# Fitting a nanobody to the lipoprotein carrier LolA

How does a protein grip a surface that is both oily and charged? This site on LolA, an outer membrane lipoprotein carrier protein from Myxococcota, mixes leucine-rich patches with arginine, aspartate and small polar residues. Burying hydrocarbon is favorable, but taking water away from a charge is costly unless a partner replaces it.

The target sequence: MNAKLSRRALISSGAAGLGILALALTGRAAPAAPVDRAARRLANRLELWRTFASKSHNLLARYTSTRTSPLLVEELVESGSLAFVAPGTLVLRDDGVTGSTTRIEPGAVAIVPNDPSLPRRALPQRDEAPALRWLADHLVACLAPGDGAALTADARVEVPRGSTPRLSLMPPRDSAARALIRSVTLTFDQVGGAVIRIEIAESDGGSFTLKISDHRQEVEPEMLARVLQ

The starting nanobody: EVQLVESGGGLVQAGGSLRLSCAASGFTYGFGAMGWYRQAPGKQRVVVASIMPFMGLYYPDSVKGRFTISRDNAKNTVYLQMNSLKPEDTAVYYCAKGSGTDDGPVHWGQGTQVTVSS

The two are predicted to dock like this:
């Protein structure tokens, strides 16, 4: 639980605030009010993100995942490969037999243990679906080409201070997704704008973090096939 | 208030199977982390299965491949399927749920005895 980021509540639903505040009122007036500074930070962060994402009609990368839980004494660590293909196919495939493969496609989310001796997890169709859909939509949106509208949709948005560029997304207070997800925080490479870290803070105090590296865009379809299958 | 009620324990022959159930109530978090622990006489309580949000399944090596945790959200119930049981699996089995905070308590059920005979 991170209580120190109270100013997260100041930004909701993304970039619409900039257009409402500055351009409607003055056009050429004195420097903008404090709200304009928050909107400017968001716009700058989305511009950094677009630098990389605009070319991600496909993406191949490596990850290390770390899971913590109040029920576990030690962290769970896995390594794997990530493949994304526009408009919305995302696969996270853990290397090890002890891990899982997560597939997100239009209309479908599946999490399958890599160990064939373990039972397949049922698809989240009812109570889990709204929360997993919110997460899936934002994971896809942060890797896909776009202008940021999908990335900030249905979310309260915060741009955390600090030396490393980040963007935090929180389900709205009345959203079913809050039963599972407190926030998703993206960390970007300062120069190229690639998403290098995704931290999911869970509502029960646990966390799931992906550290992403070795990003390759515009790769031949054959290079993606092993991960996508 | 979180309430966890285990059932399904009993006496079973080695090599047999048993399914434990944990009926959960009194929380609004939906699918927060839940798990099964066991405590043999004179030993510490240890995790044997955990189901966590988003991709989260965990089993220690001692039970991997033999034990399976699952969740029925409509019934707000978590299960532990235990196959190929060994005398070493004899213990009191507890259902557990995290509180939703780093320092918050783990909520425990009252436990159910599993005894595996030779």
């Amino acid at each position: 639980m991170n209580a120190k980021l109270s100013r997260r509540a100041l930004i909701s639903s993304g970039a619409a605030g900039l257009g409402i505040l500055a351009l409607a009122l003055t056009g050429r007036a004195a420097p903008a009010a404090p709200v304009d500074r928050a909107a400017r930070r968001l716009a700058n962060r989305l511009e950094l993100w677009r630098t990389f994402a605009s070319k991600s009609h496909n993406l191949l990368a490596r990850y290390t995942s770390t899971r913590t839980s109040p029920l576990l004494v030690e962290e769970l660590v896995e390594s794997g490969s990530l493949a994304f293909v526009a408009p919305g196919t995302l696969v996270l495939r853990d290397d090890g037999v002890t891990g899982s493969t997560t597939r997100i496609e239009p209309g479908a989310v599946a999490i399958v243990p890599n160990d064939p001796s373990l039972p397949r997890r049922a698809l989240p169709q009812r109570d889990e679906a709204p929360a997993l859909r919110w997460l899936a939509d934002h994971l896809v949106a942060c890797l896909a080409p776009g202008d940021g509208a999908a990335l900030t949709a249905d979310a309260r948005v915060e741009v955390p201070r600090g030396s490393t560029p980040r963007l935090s997304l929180m389900p709205p207070r009345d959203s079913a997704a809050r039963a599972l997800i407190r926030s998703v925080t993206l960390t970007f490479d300062q120069v190229g704008g690639a998403v290098i870290r995704i931290e999911i803070a869970e509502s029960d105090g646990g966390s799931f973090t992906l550290k992403i590296s070795d990003h390759r865009q515009e790769v031949e379809p054959e290079m993606l096939a092993r991960v996508l299958q | 208030e979180v309430q966890l009620v285990e059932s399904g324990g009993g006496l079973v022959q080695a090599g047999g199977s048993l399914r434990l159930s944990c009926a959960a109530s009194g929380f609004t978090y939906g699918f927060g982390a839940m798990g099964w622990y066991r405590q043999a006489p004179g030993k510490q309580r240890v995790v044997v299965a955990s189901i966590m949000p988003f991709m989260g399944l965990y089993y220690p090596d001692s039970v991997k491949g033999r034990f399976t945790i699952s969740r029925d959200n409509a019934k707000n119930t978590v299960y532990l399927q235990m196959n190929s049981l060994k005398p070493e699996d004899t213990a009191v089995y507890y259902c557990a749920k995290g509180s939703g905070t780093d320092d918050g308590p783990v909520h425990w059920g009252q436990g159910t005895q599993v005894t595996v005979s030779s």

All structures and effects on binding here come from computation, so they are plausible estimates rather than measurements. Numbering runs sequentially along each chain and follows no antibody scheme. Mutations are always in the binder, mostly in its recognition loops, CDR1 to CDR3. Each variant is built on and compared with the baseline, the best design so far.

## 1. What does T101D do in CDR3?

Result: With T101D, predicted binding is about the same, and the baseline stays. Binder Thr101 only grazes target Asp204, as does the new aspartate. Neighboring acids can repel, but this contact is probably too slight to matter.

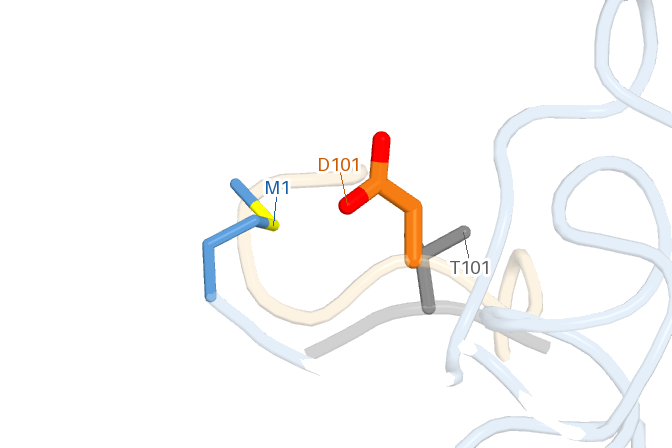
T101D is shown with target Met1, with the old side chain gray, the new one orange and the target blue. Each close-up shows one of several predicted models, with close polar atoms joined by dashes; a bond that most other predictions lack is treated as absent in the text.

## 2. What happens when A33K+M55D introduces charges?

Result: A33K+M55D is expected to be a far weaker binder and is dropped. In the baseline, binder Ala33 rests against target Leu71 and hydrogen bonds through its backbone to target Asp204, while binder Met55 lies against target Ile111. The variant cannot be placed reliably. Charges may suit these oily neighbors poorly, though neither mutation can be singled out.

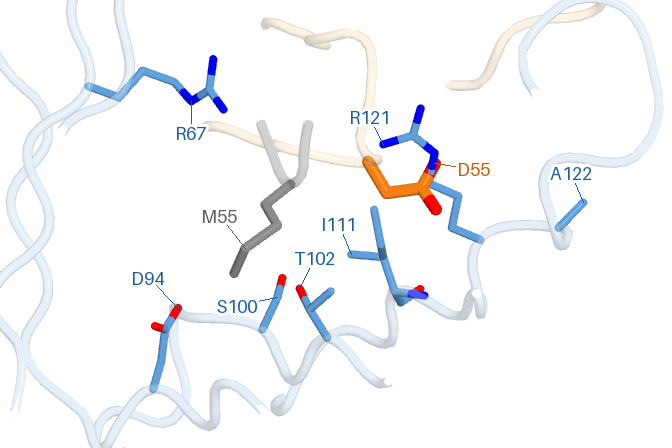
M55D is overlaid on the earlier pose, near target Arg67, Asp94, Ile111 and Arg121.

## 3. How does CDR1 respond to F31H+A33I?

Result: Predicted binding is far weaker with F31H+A33I, so the baseline stands. Beforehand, binder Phe31 contacts target Asp127, and binder Ala33 meets target Leu71 and Asp204. Afterward, no dependable arrangement emerges. Both larger replacements for Ala33 accompany a steep loss, which suggests limited room, but each comes with another mutation.

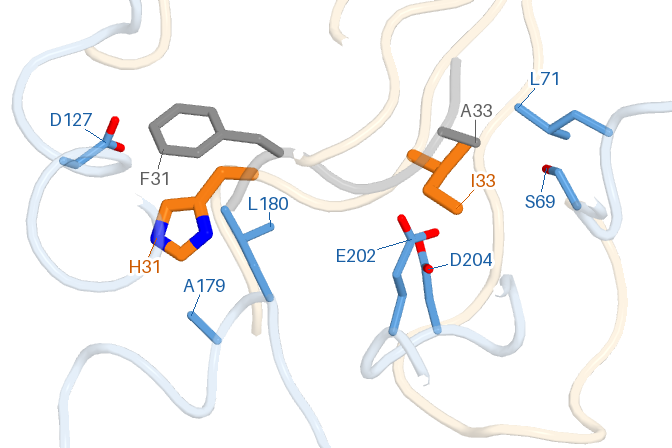
F31H+A33I appears among target residues including Leu71, Asp127, Leu180 and Asp204.

## 4. Does stiffening CDR3 with G100P matter?

Result: G100P leaves predicted binding essentially level and is not kept. Binder Gly100 skims target Ser203, Asp204 and Gly205, whereas proline settles against that aspartate. The loop apparently accepts the ring, but hydrocarbon beside a charged residue may offer little reward.

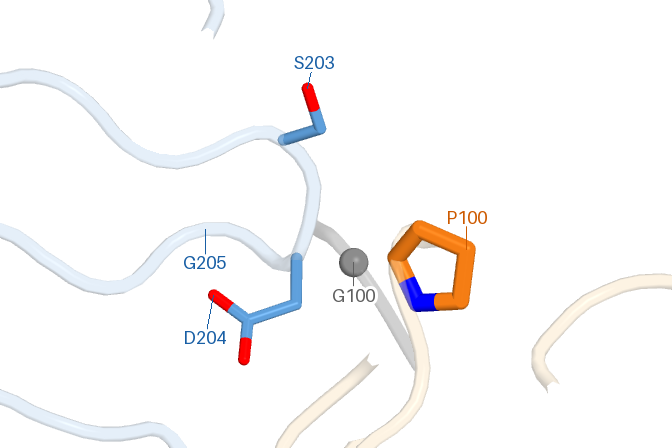
G100P is shown beside target Ser203, Asp204 and Gly205.

## 5. What follows from adding an acid with G98D?

Result: G98D makes predicted binding much weaker and is discarded. Binder Gly98 lightly touches target Pro70 and Leu71, and the variant has no trustworthy pose to inspect. One possibility is that this position needs the compactness or backbone freedom of glycine.

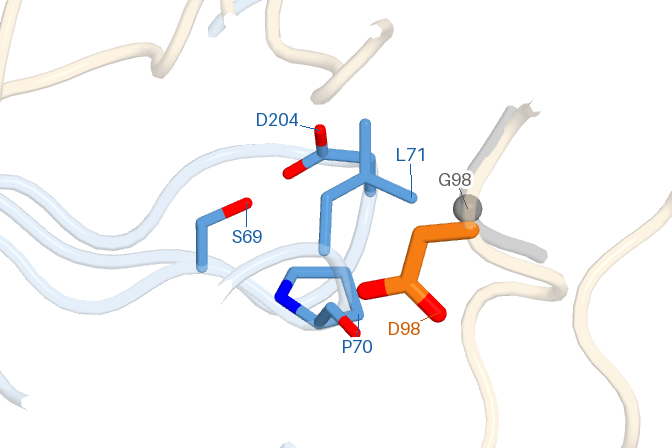
G98D is overlaid on the earlier pose, with target Ser69, Pro70, Leu71 and Asp204.

## 6. What comes of trimming CDR2 with P53A+M55G?

Result: P53A+M55G is expected to be a stronger binder and becomes the baseline. Binder Pro53 lies against target Leu180 and Glu202, with a backbone hydrogen bond to target Arg67; alanine merely brushes the glutamate. Binder position 55 trades its packing against target Ile111 for a backbone hydrogen bond to target Arg121.

The nanobody also shifts. Its Phe31 reaches target Pro124 and Ala129, and its Ser50 bonds to the backbone of target Leu71, while its Ala33 and Asn73 lose their packing on target Leu71 and Asp127, respectively. A smaller, more flexible loop may seat more easily, but the credit belongs to the pair.

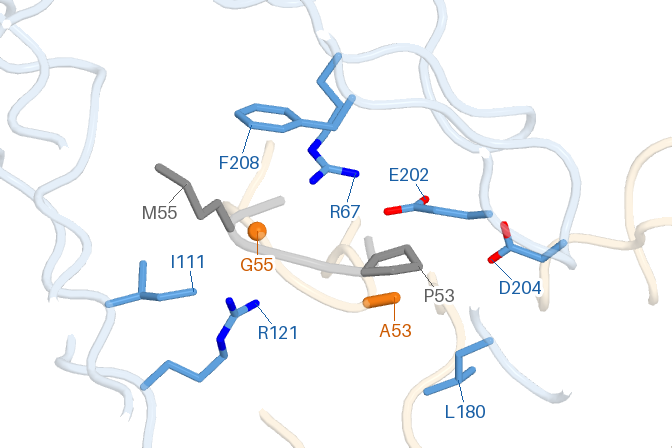
P53A+M55G is shown with target residues including Arg67, Ile111, Arg121 and Glu202.

## 7. How does the aromatic ring of M52F fare?

Result: Predicted binding is stronger with M52F, which joins the baseline. Like methionine, binder Phe52 contacts target Arg67, Ser69 and Leu72, and it also reaches target Leu76, although its backbone bond to target Arg121 disappears. Binder Ala33 regains target Leu71, while the recent gains at binder Phe31 and Ser50 lapse. A broad, rigid ring plausibly covers this leucine patch better than a flexible chain.

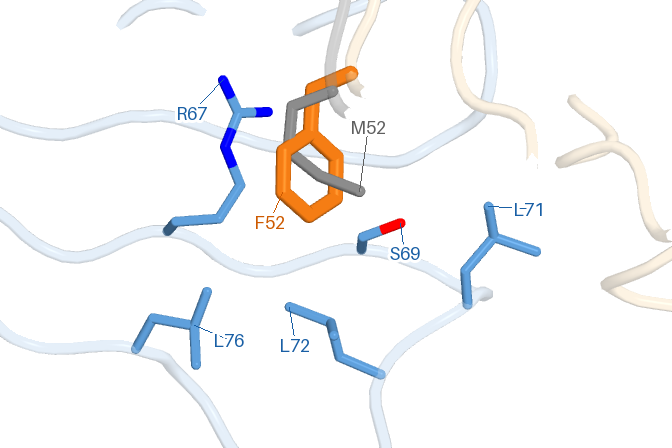
M52F is shown with target Arg67, Ser69, Leu71, Leu72 and Leu76.

## 8. What does the added bulk of G30I+A53M do?

Result: G30I+A53M is expected to bind about as well as the baseline, which stays. Binder Gly30 grazes target Glu128, and isoleucine finds no lasting partner. Binder Met53 nestles against target Leu180 and Ile181, where alanine makes only glancing contacts. However, binder Phe52 loses target Leu76, and binder Phe54 loses target Ala131 and Leu132, so gains and losses may cancel.

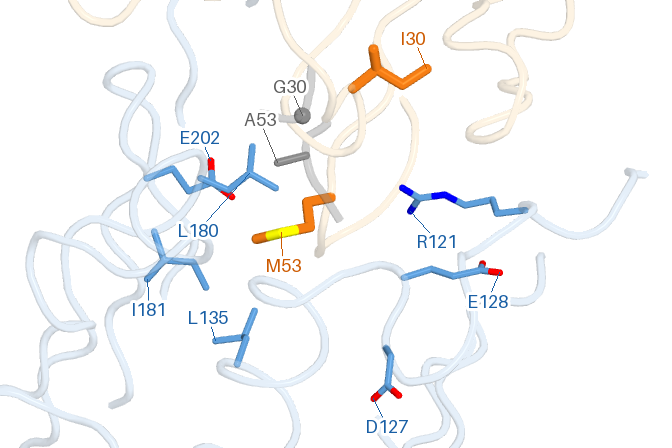
G30I+A53M appears with target residues including Glu128, Leu180 and Ile181.

## 9. Where does G32L+Y58M lead?

Result: G32L+Y58M is expected to be a weaker binder and is set aside. Binder Leu32 turns a light touch on target Leu180 into packing, and binder Met58 keeps the tyrosine's partners, target Leu72 and Leu76. Despite some gains elsewhere, binder Ala33 loses both target Leu71 and its bond to target Asp204. The leucine may displace its neighbor, or methionine may replace the ring imperfectly.

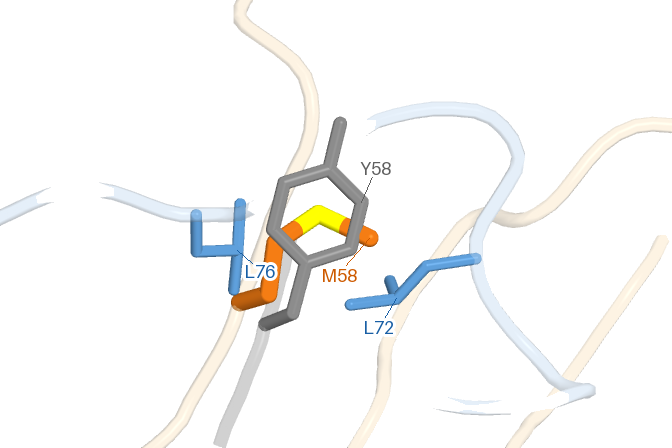
Y58M is shown against target Leu72 and Leu76.

## 10. What if G98F puts a ring in CDR3?

Result: Predicted binding is far weaker for G98F, and the baseline holds. Binder Gly98 sits at the edge of target Leu71 and Asp204; with phenylalanine, the placement becomes uncertain. An acid and an oily ring now fare alike as single mutations, pointing to space or backbone geometry as the likely constraint.

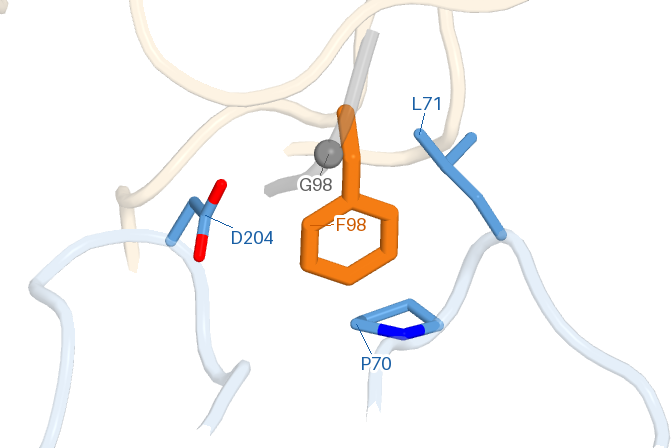
G98F is shown with target Pro70, Leu71 and Asp204.

## 11. What is the effect of G55Y+K97Q?

Result: G55Y+K97Q is expected to be a much weaker binder and is not retained. In this baseline, binder Gly55 only skirts target Ile111, Arg121 and Leu123. Tyrosine presses against target Ile111 and Phe208, and the nanobody moves. Binder position 97 grazes target Leu71 as either lysine or glutamine. The added packing does not explain the loss; bulk at 55 may unseat CDR2, or Lys97 may support the binder's own structure.

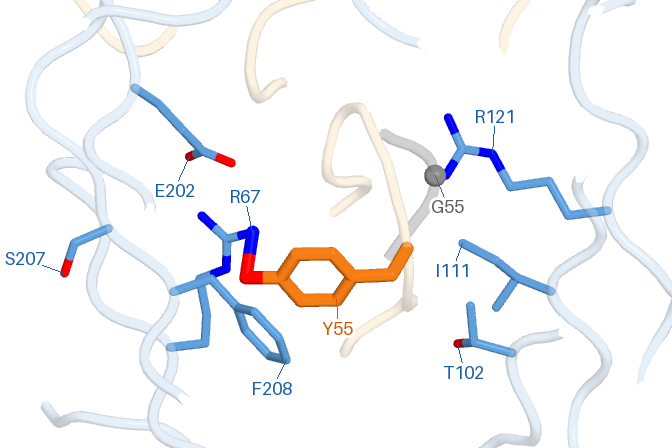
G55Y appears among target residues including Ile111, Arg121 and Phe208.

## 12. Does L57Y change the picture?

Result: L57Y brings no clear change in predicted binding, so leucine stays. Binder Leu57 leans on target Arg121, whereas tyrosine contacts target Pro113. Elsewhere, backbone bonds to target Arg67 and Arg121 appear as the one to target Asp204 goes. This looks like an even exchange.

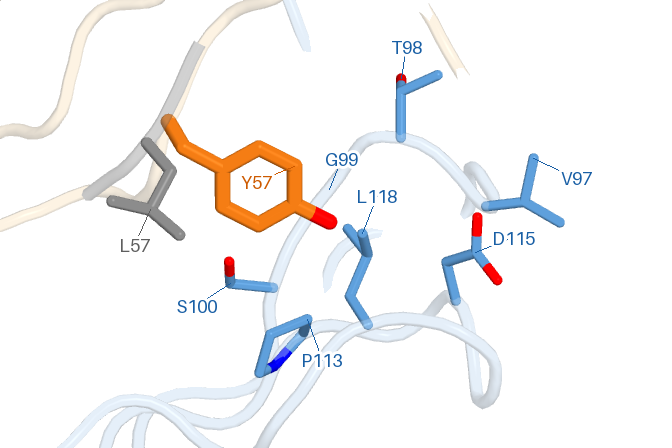
L57Y is shown with target residues including Ser100, Pro113 and Leu118.

## 13. And what about L57D at the same position?

Result: With L57D, predicted binding is stronger, and this variant becomes the baseline. Binder Asp57 forms a salt bridge with target Arg121, replacing leucine's simple packing. The backbones of binder Phe52 and Phe54 bond to target Arg121 and Arg67, respectively, while binder Ala33 loses its bond to target Asp204. Those backbone changes also occur with tyrosine, so charge pairing is the likeliest source of the gain.

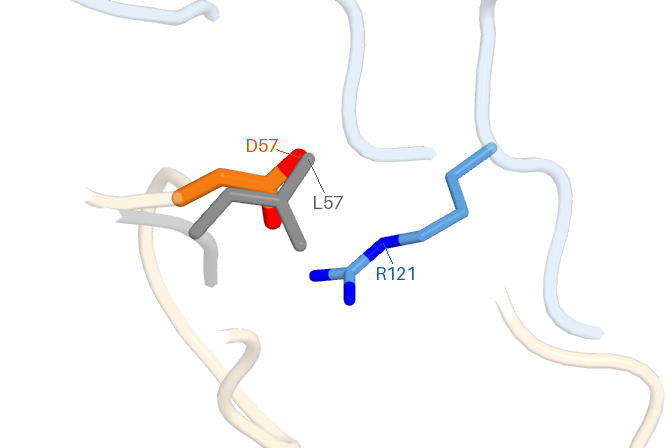
L57D is shown with target Arg121.

## 14. What does a proline do in G35P?

Result: G35P is expected to be a far weaker binder, and glycine is retained. Binder Gly35 hardly meets target Leu71, while proline packs against it and the pose changes. Some contacts form, but binder Phe52 loses target Ser69, binder Phe54 loses target Leu92, and binder Gly55 loses its bond to target Arg121. Proline restricts the backbone and lacks an amide hydrogen, so it may distort the structure supporting CDR2.

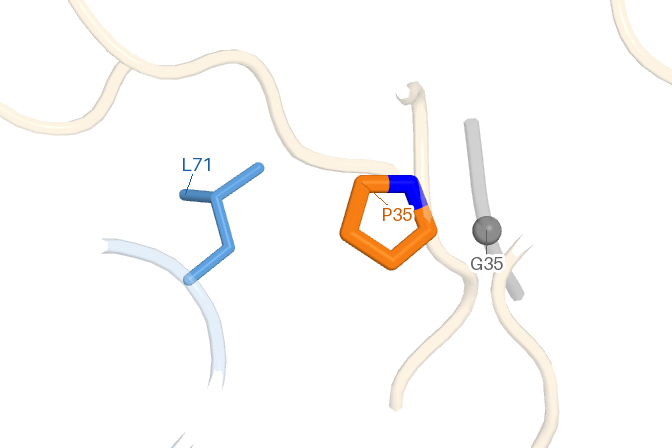
G35P is shown beside target Leu71.

## 15. What happens when F31A removes a ring?

Result: Predicted binding is roughly unchanged by F31A, and the baseline stays. Binder Phe31 rests on target Ala129, whereas alanine just brushes target Leu180. The pose adjusts, restoring contacts with target Asp204, Leu76 and Ala131 while giving up backbone bonds from binder Phe52 and Phe54. The ring seems dispensable here, perhaps because these changes offset each other.

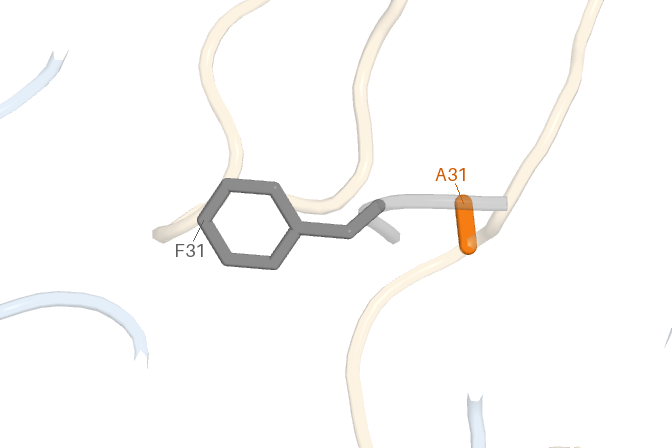
F31A is shown with the old binder overlaid on the new pose and no target residue near enough to draw.

## What does this target want from a binder?

The best design carries M52F+P53A+M55G+L57D. It is expected to be a far stronger binder than the starting nanobody, and its interface is modelled with confidence.

Its sequence: EVQLVESGGGLVQAGGSLRLSCAASGFTYGFGAMGWYRQAPGKQRVVVASIFAFGGDYYPDSVKGRFTISRDNAKNTVYLQMNSLKPEDTAVYYCAKGSGTDDGPVHWGQGTQVTVSS

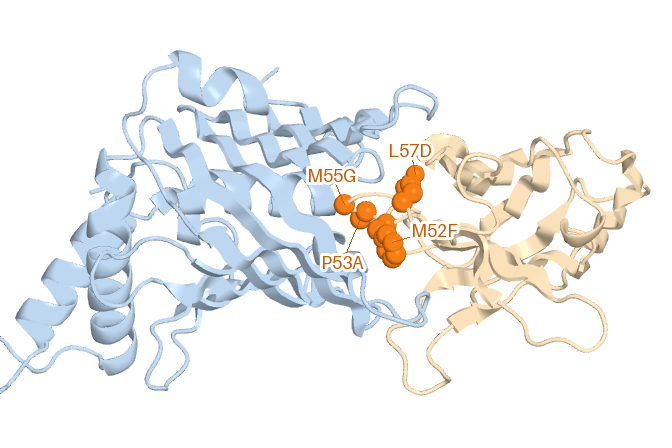
The final complex shows the target in pale blue and the binder in pale orange, with mutated side chains as orange spheres.

The predictions favor an interface centered on CDR2, with aromatic rings over the oily patches. Binder Phe52 and Tyr58 share target Leu72, and binder Phe54, never itself mutated, sits among target Leu92, Thr102, Leu135, Leu139 and Phe208. Outside that loop, binder Tyr37 and Val106 hold target Leu71.

For the charged part of the site, they favor an acid at binder position 57 facing target Arg121, supported by backbone hydrogen bonds to target Arg121 and Arg67. Binder Ala53 and Gly55 are favored as a pair, although methionine at 53 appears tolerated.

They also favor keeping binder Gly35 and Gly98, and avoiding proline at the former and an acid or ring at the latter. Larger residues at binder positions 33 and 55 look risky, though that evidence comes only from paired mutations. The single changes tried at 31, 100 and 101 matter little. Added contact alone is a poor guide to predicted binding, because a new side chain can cost the contacts that other residues already make.